A phenylalanine on a loop rich in aromatic residues lay at the heart of the binding site on the target, a DUF2147 domain-containing protein from Sphingobacteriaceae. Facing it was a three-helix minibinder of 72 residues. Every structure and every effect on binding described here came from a predictive model's assessment of the interface, not from measurement.

Target: MNATVITLFLCLFTSQTKIVEPKTPANLILGKWMSTQKNLIVEVYREDNEFRAKVFWFSDKDNTSKPMASRTDWRNPDENLRKRKLLGMDILKDLQYNSESKRWEDGLIYDPVSGREWSSVAYFDDQGNLKVKGYWHFEFISKTLTFSKIGS

Starting binder: SLYDEIMAEFRQVLEENKGSKERQVAAAEQFRRNVEEDYQAFLNYGDPTEEKINQFKAALAELDKEVAKVKQ

Predicted complex (target, then binder):
Amino acid sequence: MNATVITLFLCLFTSQTKIVEPKTPANLILGKWMSTQKNLIVEVYREDNEFRAKVFWFSDKDNTSKPMASRTDWRNPDENLRKRKLLGMDILKDLQYNSESKRWEDGLIYDPVSGREWSSVAYFDDQGNLKVKGYWHFEFISKTLTFSKIGS
Amino acid sequence: SLYDEIMAEFRQVLEENKGSKERQVAAAEQFRRNVEEDYQAFLNYGDPTEEKINQFKAALAELDKEVAKVKQ
Repeated sequence: MNATVITLFLCLFTSQTKIVEPKTPANLILGKWMSTQKNLIVEVYREDNEFRAKVFWFSDKDNTSKPMASRTDWRNPDENLRKRKLLGMDILKDLQYNSESKRWEDGLIYDPVSGREWSSVAYFDDQGNLKVKGYWHFEFISKTLTFSKIGS
Repeated sequence: SLYDEIMAEFRQVLEENKGSKERQVAAAEQFRRNVEEDYQAFLNYGDPTEEKINQFKAALAELDKEVAKVKQ
């Protein structure tokens, strides 16, 4: 009884800790995510040893005379960036997975409406939704965006 | 509350700089500036409620008193 239980526990523990798969904890953030307001889809991807997110789609219902594909980053404080399209633009960068906190930390989030860049962290809530915080100096003084996974 | 979180963090900043009045003064002043900057960002981009605005104002007023005490 006891020896069998111990053996099974050790085998399961050892086997799972050595497997490298696309579904590692750090990679759970990858893919397409829709905001809870259903007006923004971002695609989280990995590049240059960091996690980033780009604008995949956003609602243009607020001004139907300016289609999504025509809208630019015109409020950017850097005049060289003002003509870049919002569609396909990175809005999250520099995110690094921390296995102790189970969060993606040390990131930056860019808001094209304000032209402002914020410190950012990302994590999952108990429902499996992706939370992305933007803050300036203190994480507890923040704005949080909530996203649900698309597909799969 | 937001007020309580700000004041708890301020007390921790002072404790981390215990033993040096010069460092405590510098840290307290920087903390006050950081809270002011976060408040302005929150006002402009954070979609604040009146309750949170009032807590920020109260915290900033209390921090002014506390910074003055640290400088004495």

That phenylalanine, F138, shared its loop with W136, H137, F140, I141 and S142, while W118, Y135 and K143 lay on nearby strands. The binder's first helix rested against target F140, its second ran from F138 and H137 across to W118, and its third touched I141. The starting binder served as the first working design.

## Variant 1: N34E and D38S

Both changes fell on helix 2. Binder N34 had rested against target H137 and F138, while binder D38 had hydrogen-bonded to the backbone of both and to the H137 side chain, also touching I141. The modelled interface was about as good as before, and neither change was kept. E34 retained the asparagine's partners, whereas S38 bonded to the backbone of target W136 and touched W136 and I141. This alternative bond may have offset those that were lost.

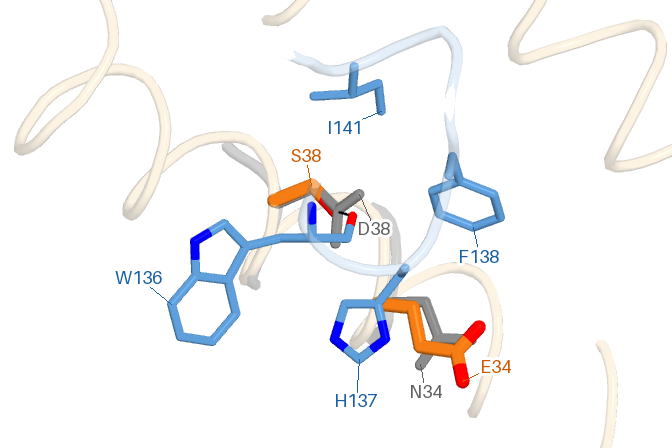
D38S and N34E beside target W136, H137, F138 and I141, with old side chains in gray, new ones in orange and target residues in blue. Here and below, any dashes link polar atoms that lie close in one sampled model; a bond that most other predictions lack is treated as absent in the text.

## Variant 2: E9K and F42Y

E9K reversed the charge of a helix 1 residue lying against target F140, and F42Y added a hydroxyl to a helix 2 residue with no consistent target contact. The pair was predicted to improve binding, and this variant became the working design. K9 still touched F140, Y42 still lacked a regular partner, and binder L2 now met target F140 and I141. Helix 1 may have settled more closely onto the loop, although neither change could be credited alone.

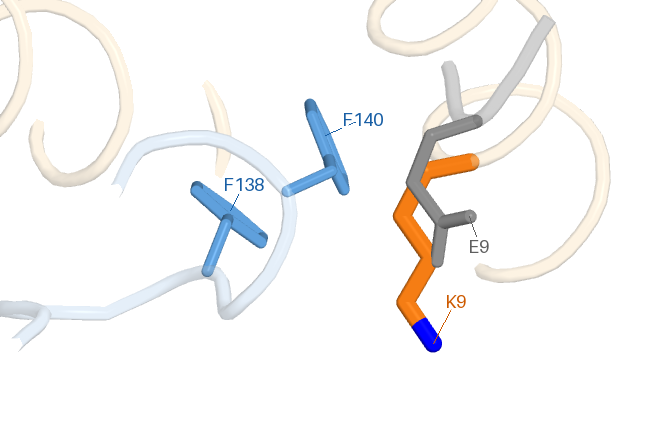
E9K with target F138 and F140.

## Variant 3: E5F and E37D

Binder E5, which lay against target F140 from helix 1, became phenylalanine. On helix 2, E37, by then hydrogen-bonded to target W136 and H137, was shortened to aspartate. By the model, the variant was far less likely to bind, and it was set aside. It could not be placed reliably on the target, so its contacts were unknown. The shorter acid may have failed to reach its partners, but this pair alone could not assign the blame.

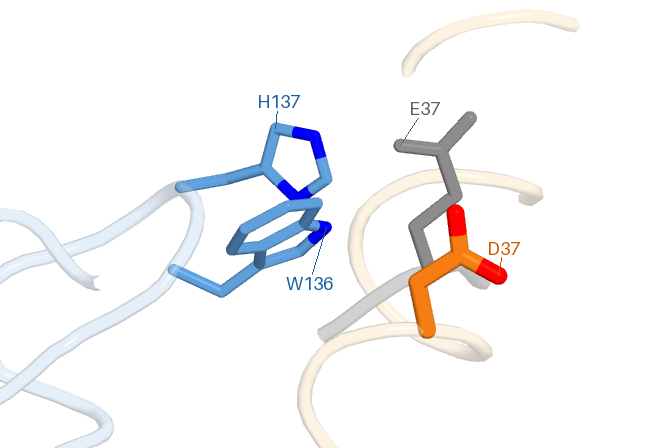
E37D with target W136 and H137.

## Variant 4: K9Q and N34Y

K9Q removed a positive charge beside target F140, and N34Y put an aromatic ring where asparagine had met target H137 and F138. This variant underperformed in silico and was dropped. Both new residues kept the same partners, but binder L2 lost target I141 and binder E37 lost its hydrogen bond to W136. The cost may therefore have come from a shift in how the binder sat on the loop.

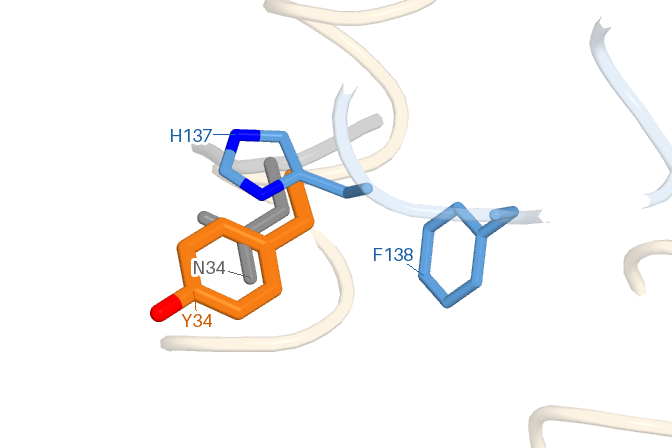
N34Y with target H137 and F138.

## Variant 5: E5Y and E37A

Tyrosine replaced binder E5, next to target F140, and alanine replaced E37, which had bonded to target W136 and H137. The modelled interface deteriorated sharply, and the working design stayed as it was. No dependable arrangement of the complex emerged. An alanine side chain cannot form hydrogen bonds, which offered one explanation, though an aromatic residue at position 5 was again a competing suspect.

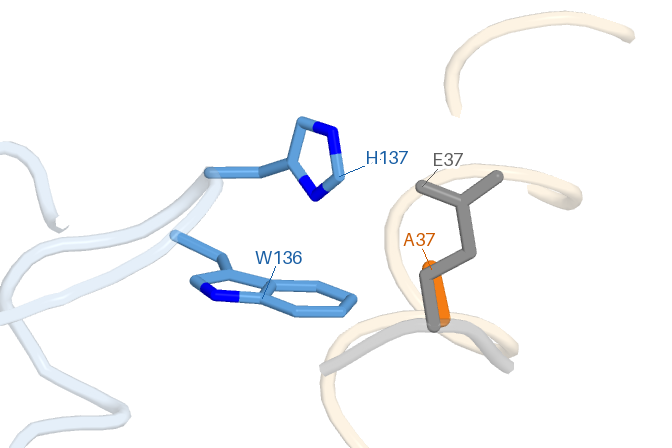
E37A with target W136 and H137.

## Variant 6: E5F and F56M

E5F, beside target F140, was now paired with F56M on helix 3, where the phenylalanine had touched target I141. The changes were predicted to be tolerated, without advantage, and were not carried forward. F5 and M56 kept those partners, although binder L2 lost I141 and binder E37 lost its bond to H137. Since a ring could be accommodated at position 5, the changes to E37 became the likelier cause of the losses in variants 3 and 5.

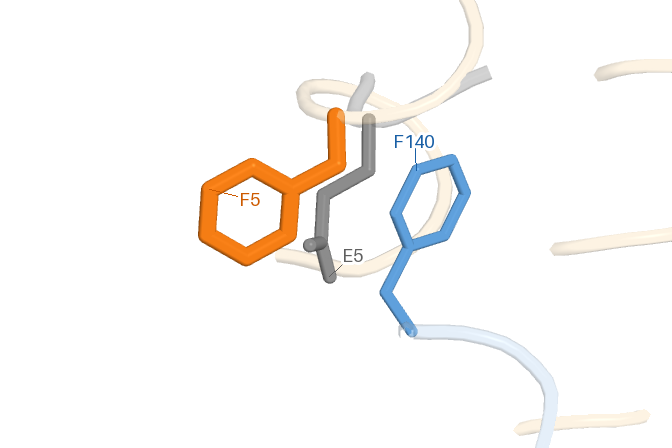
E5F with target F140.

## Variant 7: E5Q and Y45F

E5Q neutralized the acid next to target F140. Y45F removed the hydroxyl from a ring near the end of helix 2 that had touched target S114, R116 and W118. The variant outperformed the working design in silico and replaced it.

Q5 stayed on F140, while binder L2 lost I141. F45 kept W118 but exchanged its other partners for target S142 and K143, with a backbone hydrogen bond to K143. The less polar ring may have suited this neighboring surface better, though its contribution could not be separated from that of Q5.

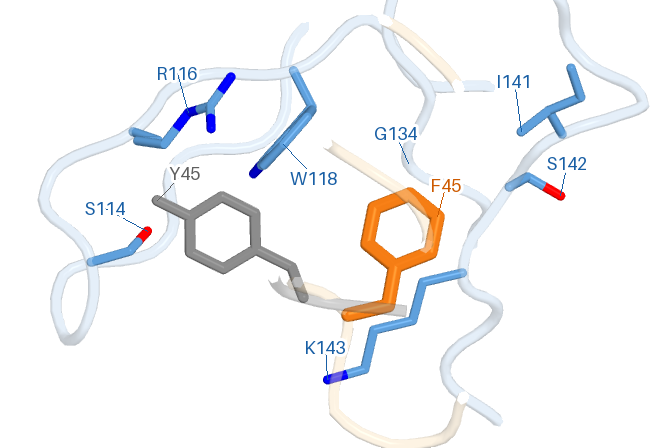
Y45F with target S114, R116, W118, G134, I141, S142 and K143.

## Variant 8: A41F

Binder A41, on helix 2, had reached only target W118 with its methyl group. Replacing it with phenylalanine was predicted to be advantageous, and the change joined the working design.

The ring lay against target W118, Y135, W136, S142 and K143. Around it, binder D47, in a loop, gained a salt bridge with K143, and binder E37 shifted its packing from H137 to W136. Binder F45 gave up S142 and its backbone bond to K143. As the only change, A41F earned the credit, probably because it filled space between the strands and the loop that alanine had left empty.

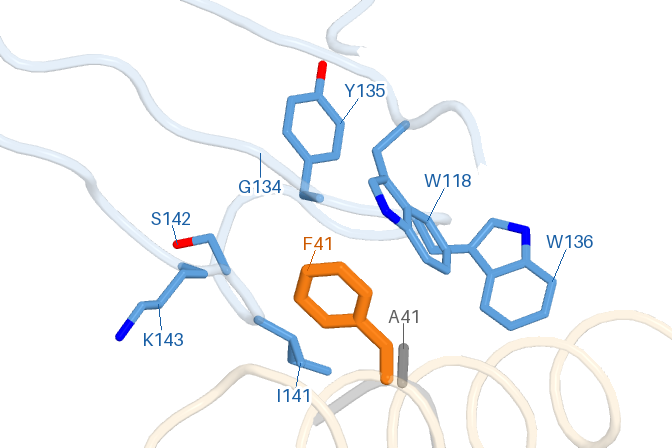
A41F with target W118, G134, Y135, W136, I141, S142 and K143.

## Variant 9: E37R and F45M

E37R reversed the charge of the residue that touched target W136 and bonded to H137, and F45M exchanged the ring on target W118 for a flexible chain. Together they were predicted to impair binding severely and were rejected. The model found no convincing way to seat this binder. Arginine may have been a poor substitute for a hydrogen-bond acceptor, and methionine a poorer match for the flat tryptophan, but the two effects were not separated.

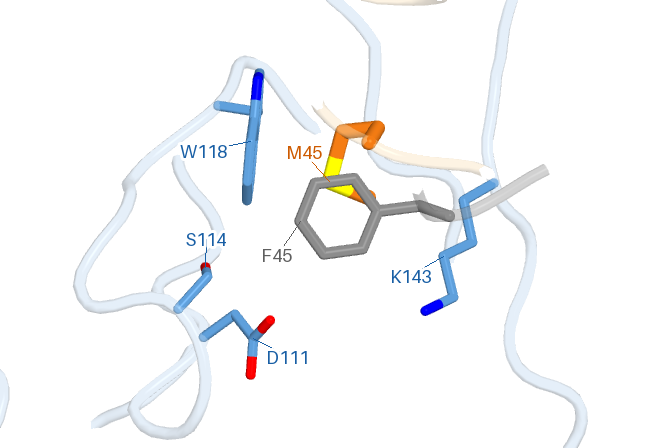
F45M with target D111, S114, W118 and K143.

## Variant 10: Q5K and N34Y

Lysine replaced binder Q5 against target F140, and tyrosine again replaced N34 against target H137 and F138. The variant performed on a par with the working design in silico and was not adopted. Both positions kept their partners, while binder L2 lost I141 and binder D38 no longer rested on F138. The tolerance of Y34 here cast suspicion on K9Q in variant 4, although the surrounding sequence differed.

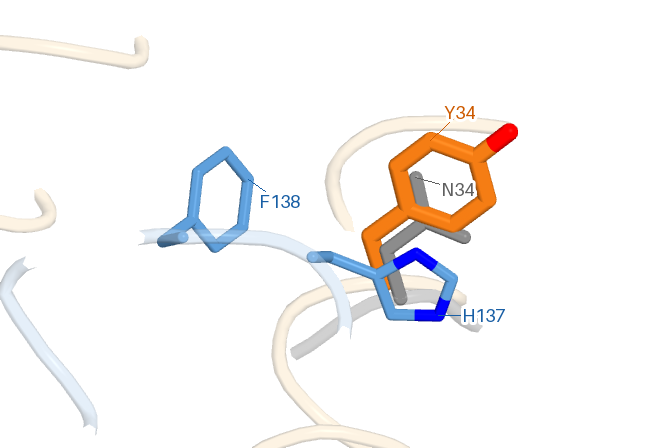
N34Y with target H137 and F138.

## Variant 11: E37Y

Binder E37, in contact with target W136 and hydrogen-bonded to H137, was changed on its own to tyrosine. The modelled interface deteriorated, so glutamate was retained. Y37 lay against both target residues but did not make the hydrogen bond. Binder D38 gained a bond to H137, and L2 lost I141. Aromatic packing apparently could not replace the glutamate's polar interaction, in keeping with the other variants altered at this position.

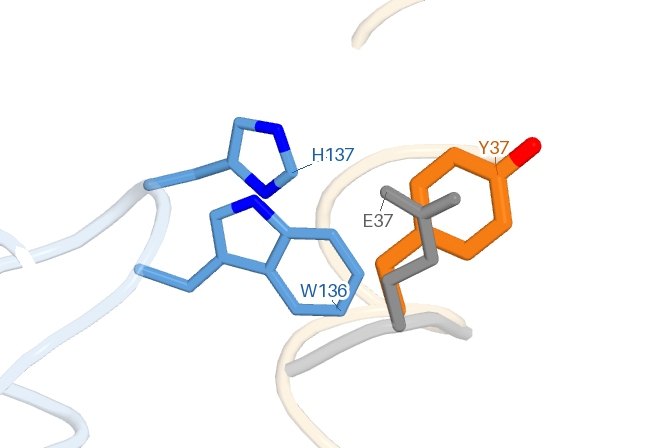
E37Y with target W136 and H137.

## Variant 12: L2W and D38Y

L2W enlarged the helix 1 residue that touched target F140 and I141. D38Y replaced the aspartate that bonded to the backbone of target H137 and F138 and nestled against them and I141. The combination was predicted to be highly damaging and was discarded. The binder's position was too uncertain for contacts to be read. Tyrosine probably crowded a place that had accepted aspartate or serine, though the tryptophan may also have contributed.

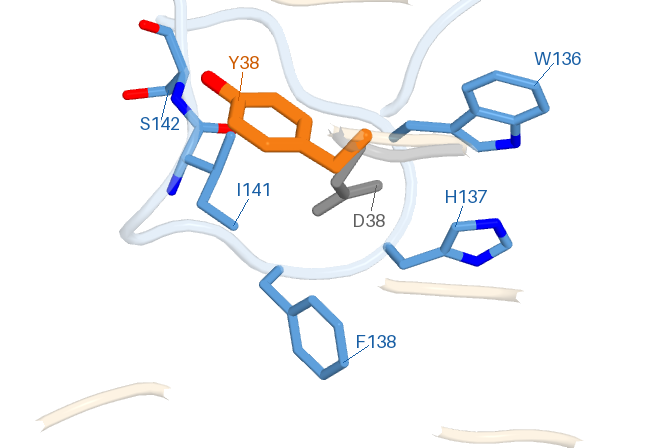
D38Y, with the variant laid onto the earlier design's pose, beside target W136, H137, F138, I141 and S142.

## Variant 13: Q5M and N34L

Two binder amides gave way to nonpolar side chains: Q5, beside target F140, and N34, beside target H137 and F138. By the model, the variant was about as likely to bind as the working design, which was kept. M5 and L34 retained the same partners. Binder K9 gained F140, while L2 lost I141, D38 its packing on F138, and F41 its contact with K143. Extra hydrophobicity at these two positions seemed to offer no net benefit.

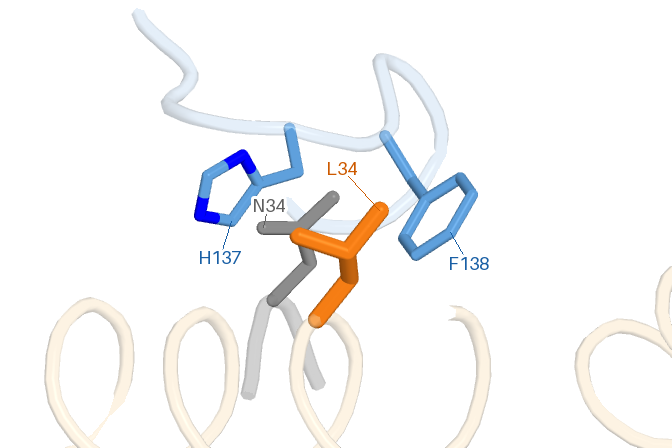
N34L with target H137 and F138.

## Variant 14: Q5M

Methionine replaced binder Q5, on target F140, with no accompanying change. The predicted effect on binding was negligible, and glutamine stayed. M5 touched F140, and binder F41 again lost K143. Acidic, basic, amide and nonpolar side chains had all reached F140 from this position, suggesting that the contact demanded little specific chemistry.

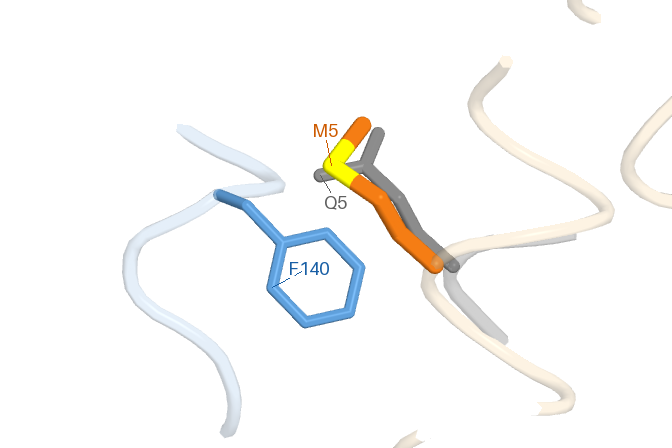
Q5M with target F140.

## Variant 15: I6M and D38W

I6M altered a helix 1 residue lying on target F140, and D38W put the largest side chain in place of the aspartate bonded to the backbone of target H137 and F138. The variant underperformed badly in silico and was not kept. It yielded no trustworthy bound structure. The parallel with D38Y suggested that a bulky ring could not fit so close to the target's backbone, although neither ring was tested alone.

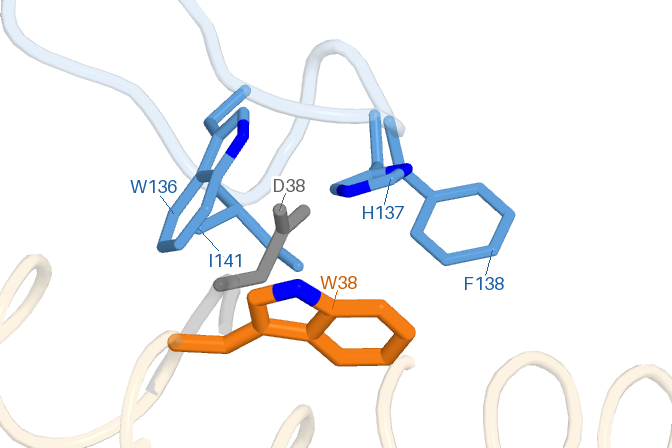
D38W with target W136, H137, F138 and I141.

## Variant 16: L2F and F31W

Two hydrophobic binder residues were enlarged: L2, which touched target F140 and I141, and F31 on helix 2, which touched target F138. The modelled interface deteriorated greatly, and both changes were rejected.

F2 reached only F140, while W31 stayed on F138. Binder N34, E37 and D38 gained interactions with target H137, but K9 lost F138, and target K143 lost both its contact with F41 and its salt bridge with D47. The added bulk may have tilted the binder away from K143, at the other end of the interface.

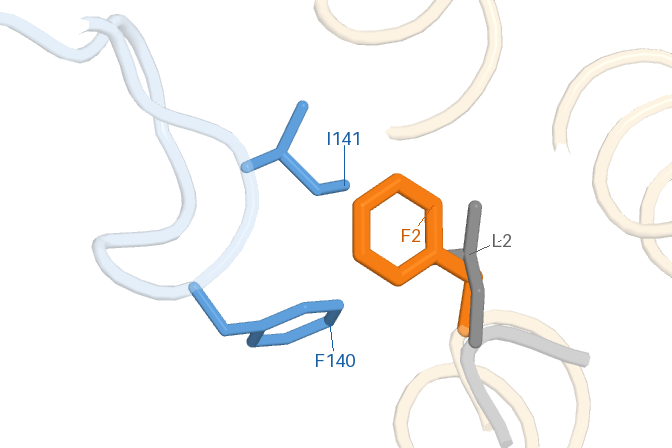
L2F with target F140 and I141.

## The resulting design

The best design overall was variant 8, which carried E5Q, E9K, A41F, F42Y and Y45F and far outperformed the starting binder in silico.

Final binder: SLYDQIMAKFRQVLEENKGSKERQVAAAEQFRRNVEEDYQFYLNFGDPTEEKINQFKAALAELDKEVAKVKQ

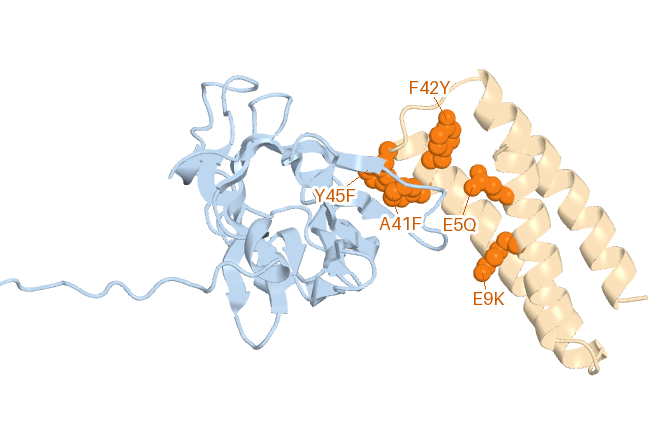
The whole final complex, with the target in pale blue, the binder in pale orange and the side chains that differ from the start as orange spheres.

## What the predictions favored

In this confidently modelled complex, helix 2 carried most of the interface. The predictions favored phenylalanine at binder position 41, spanning target W118, Y135, W136, S142 and K143. Beside it, F45 lay on W118 and D47 paired with K143. The preferred polar center was glutamate at 37, bonded to target H137, and a small hydrogen-bonding residue at 38, where aspartate engaged the loop's backbone.

Around this center, binder F31 and V35 covered target F138 with K9 alongside, L2 and I6 covered F140, and L2 and F56 met I141. Positions 5 and 34 accepted varied chemistry. The predictions argued against replacing E37, placing a large aromatic residue at 38, or enlarging L2 and F31 together.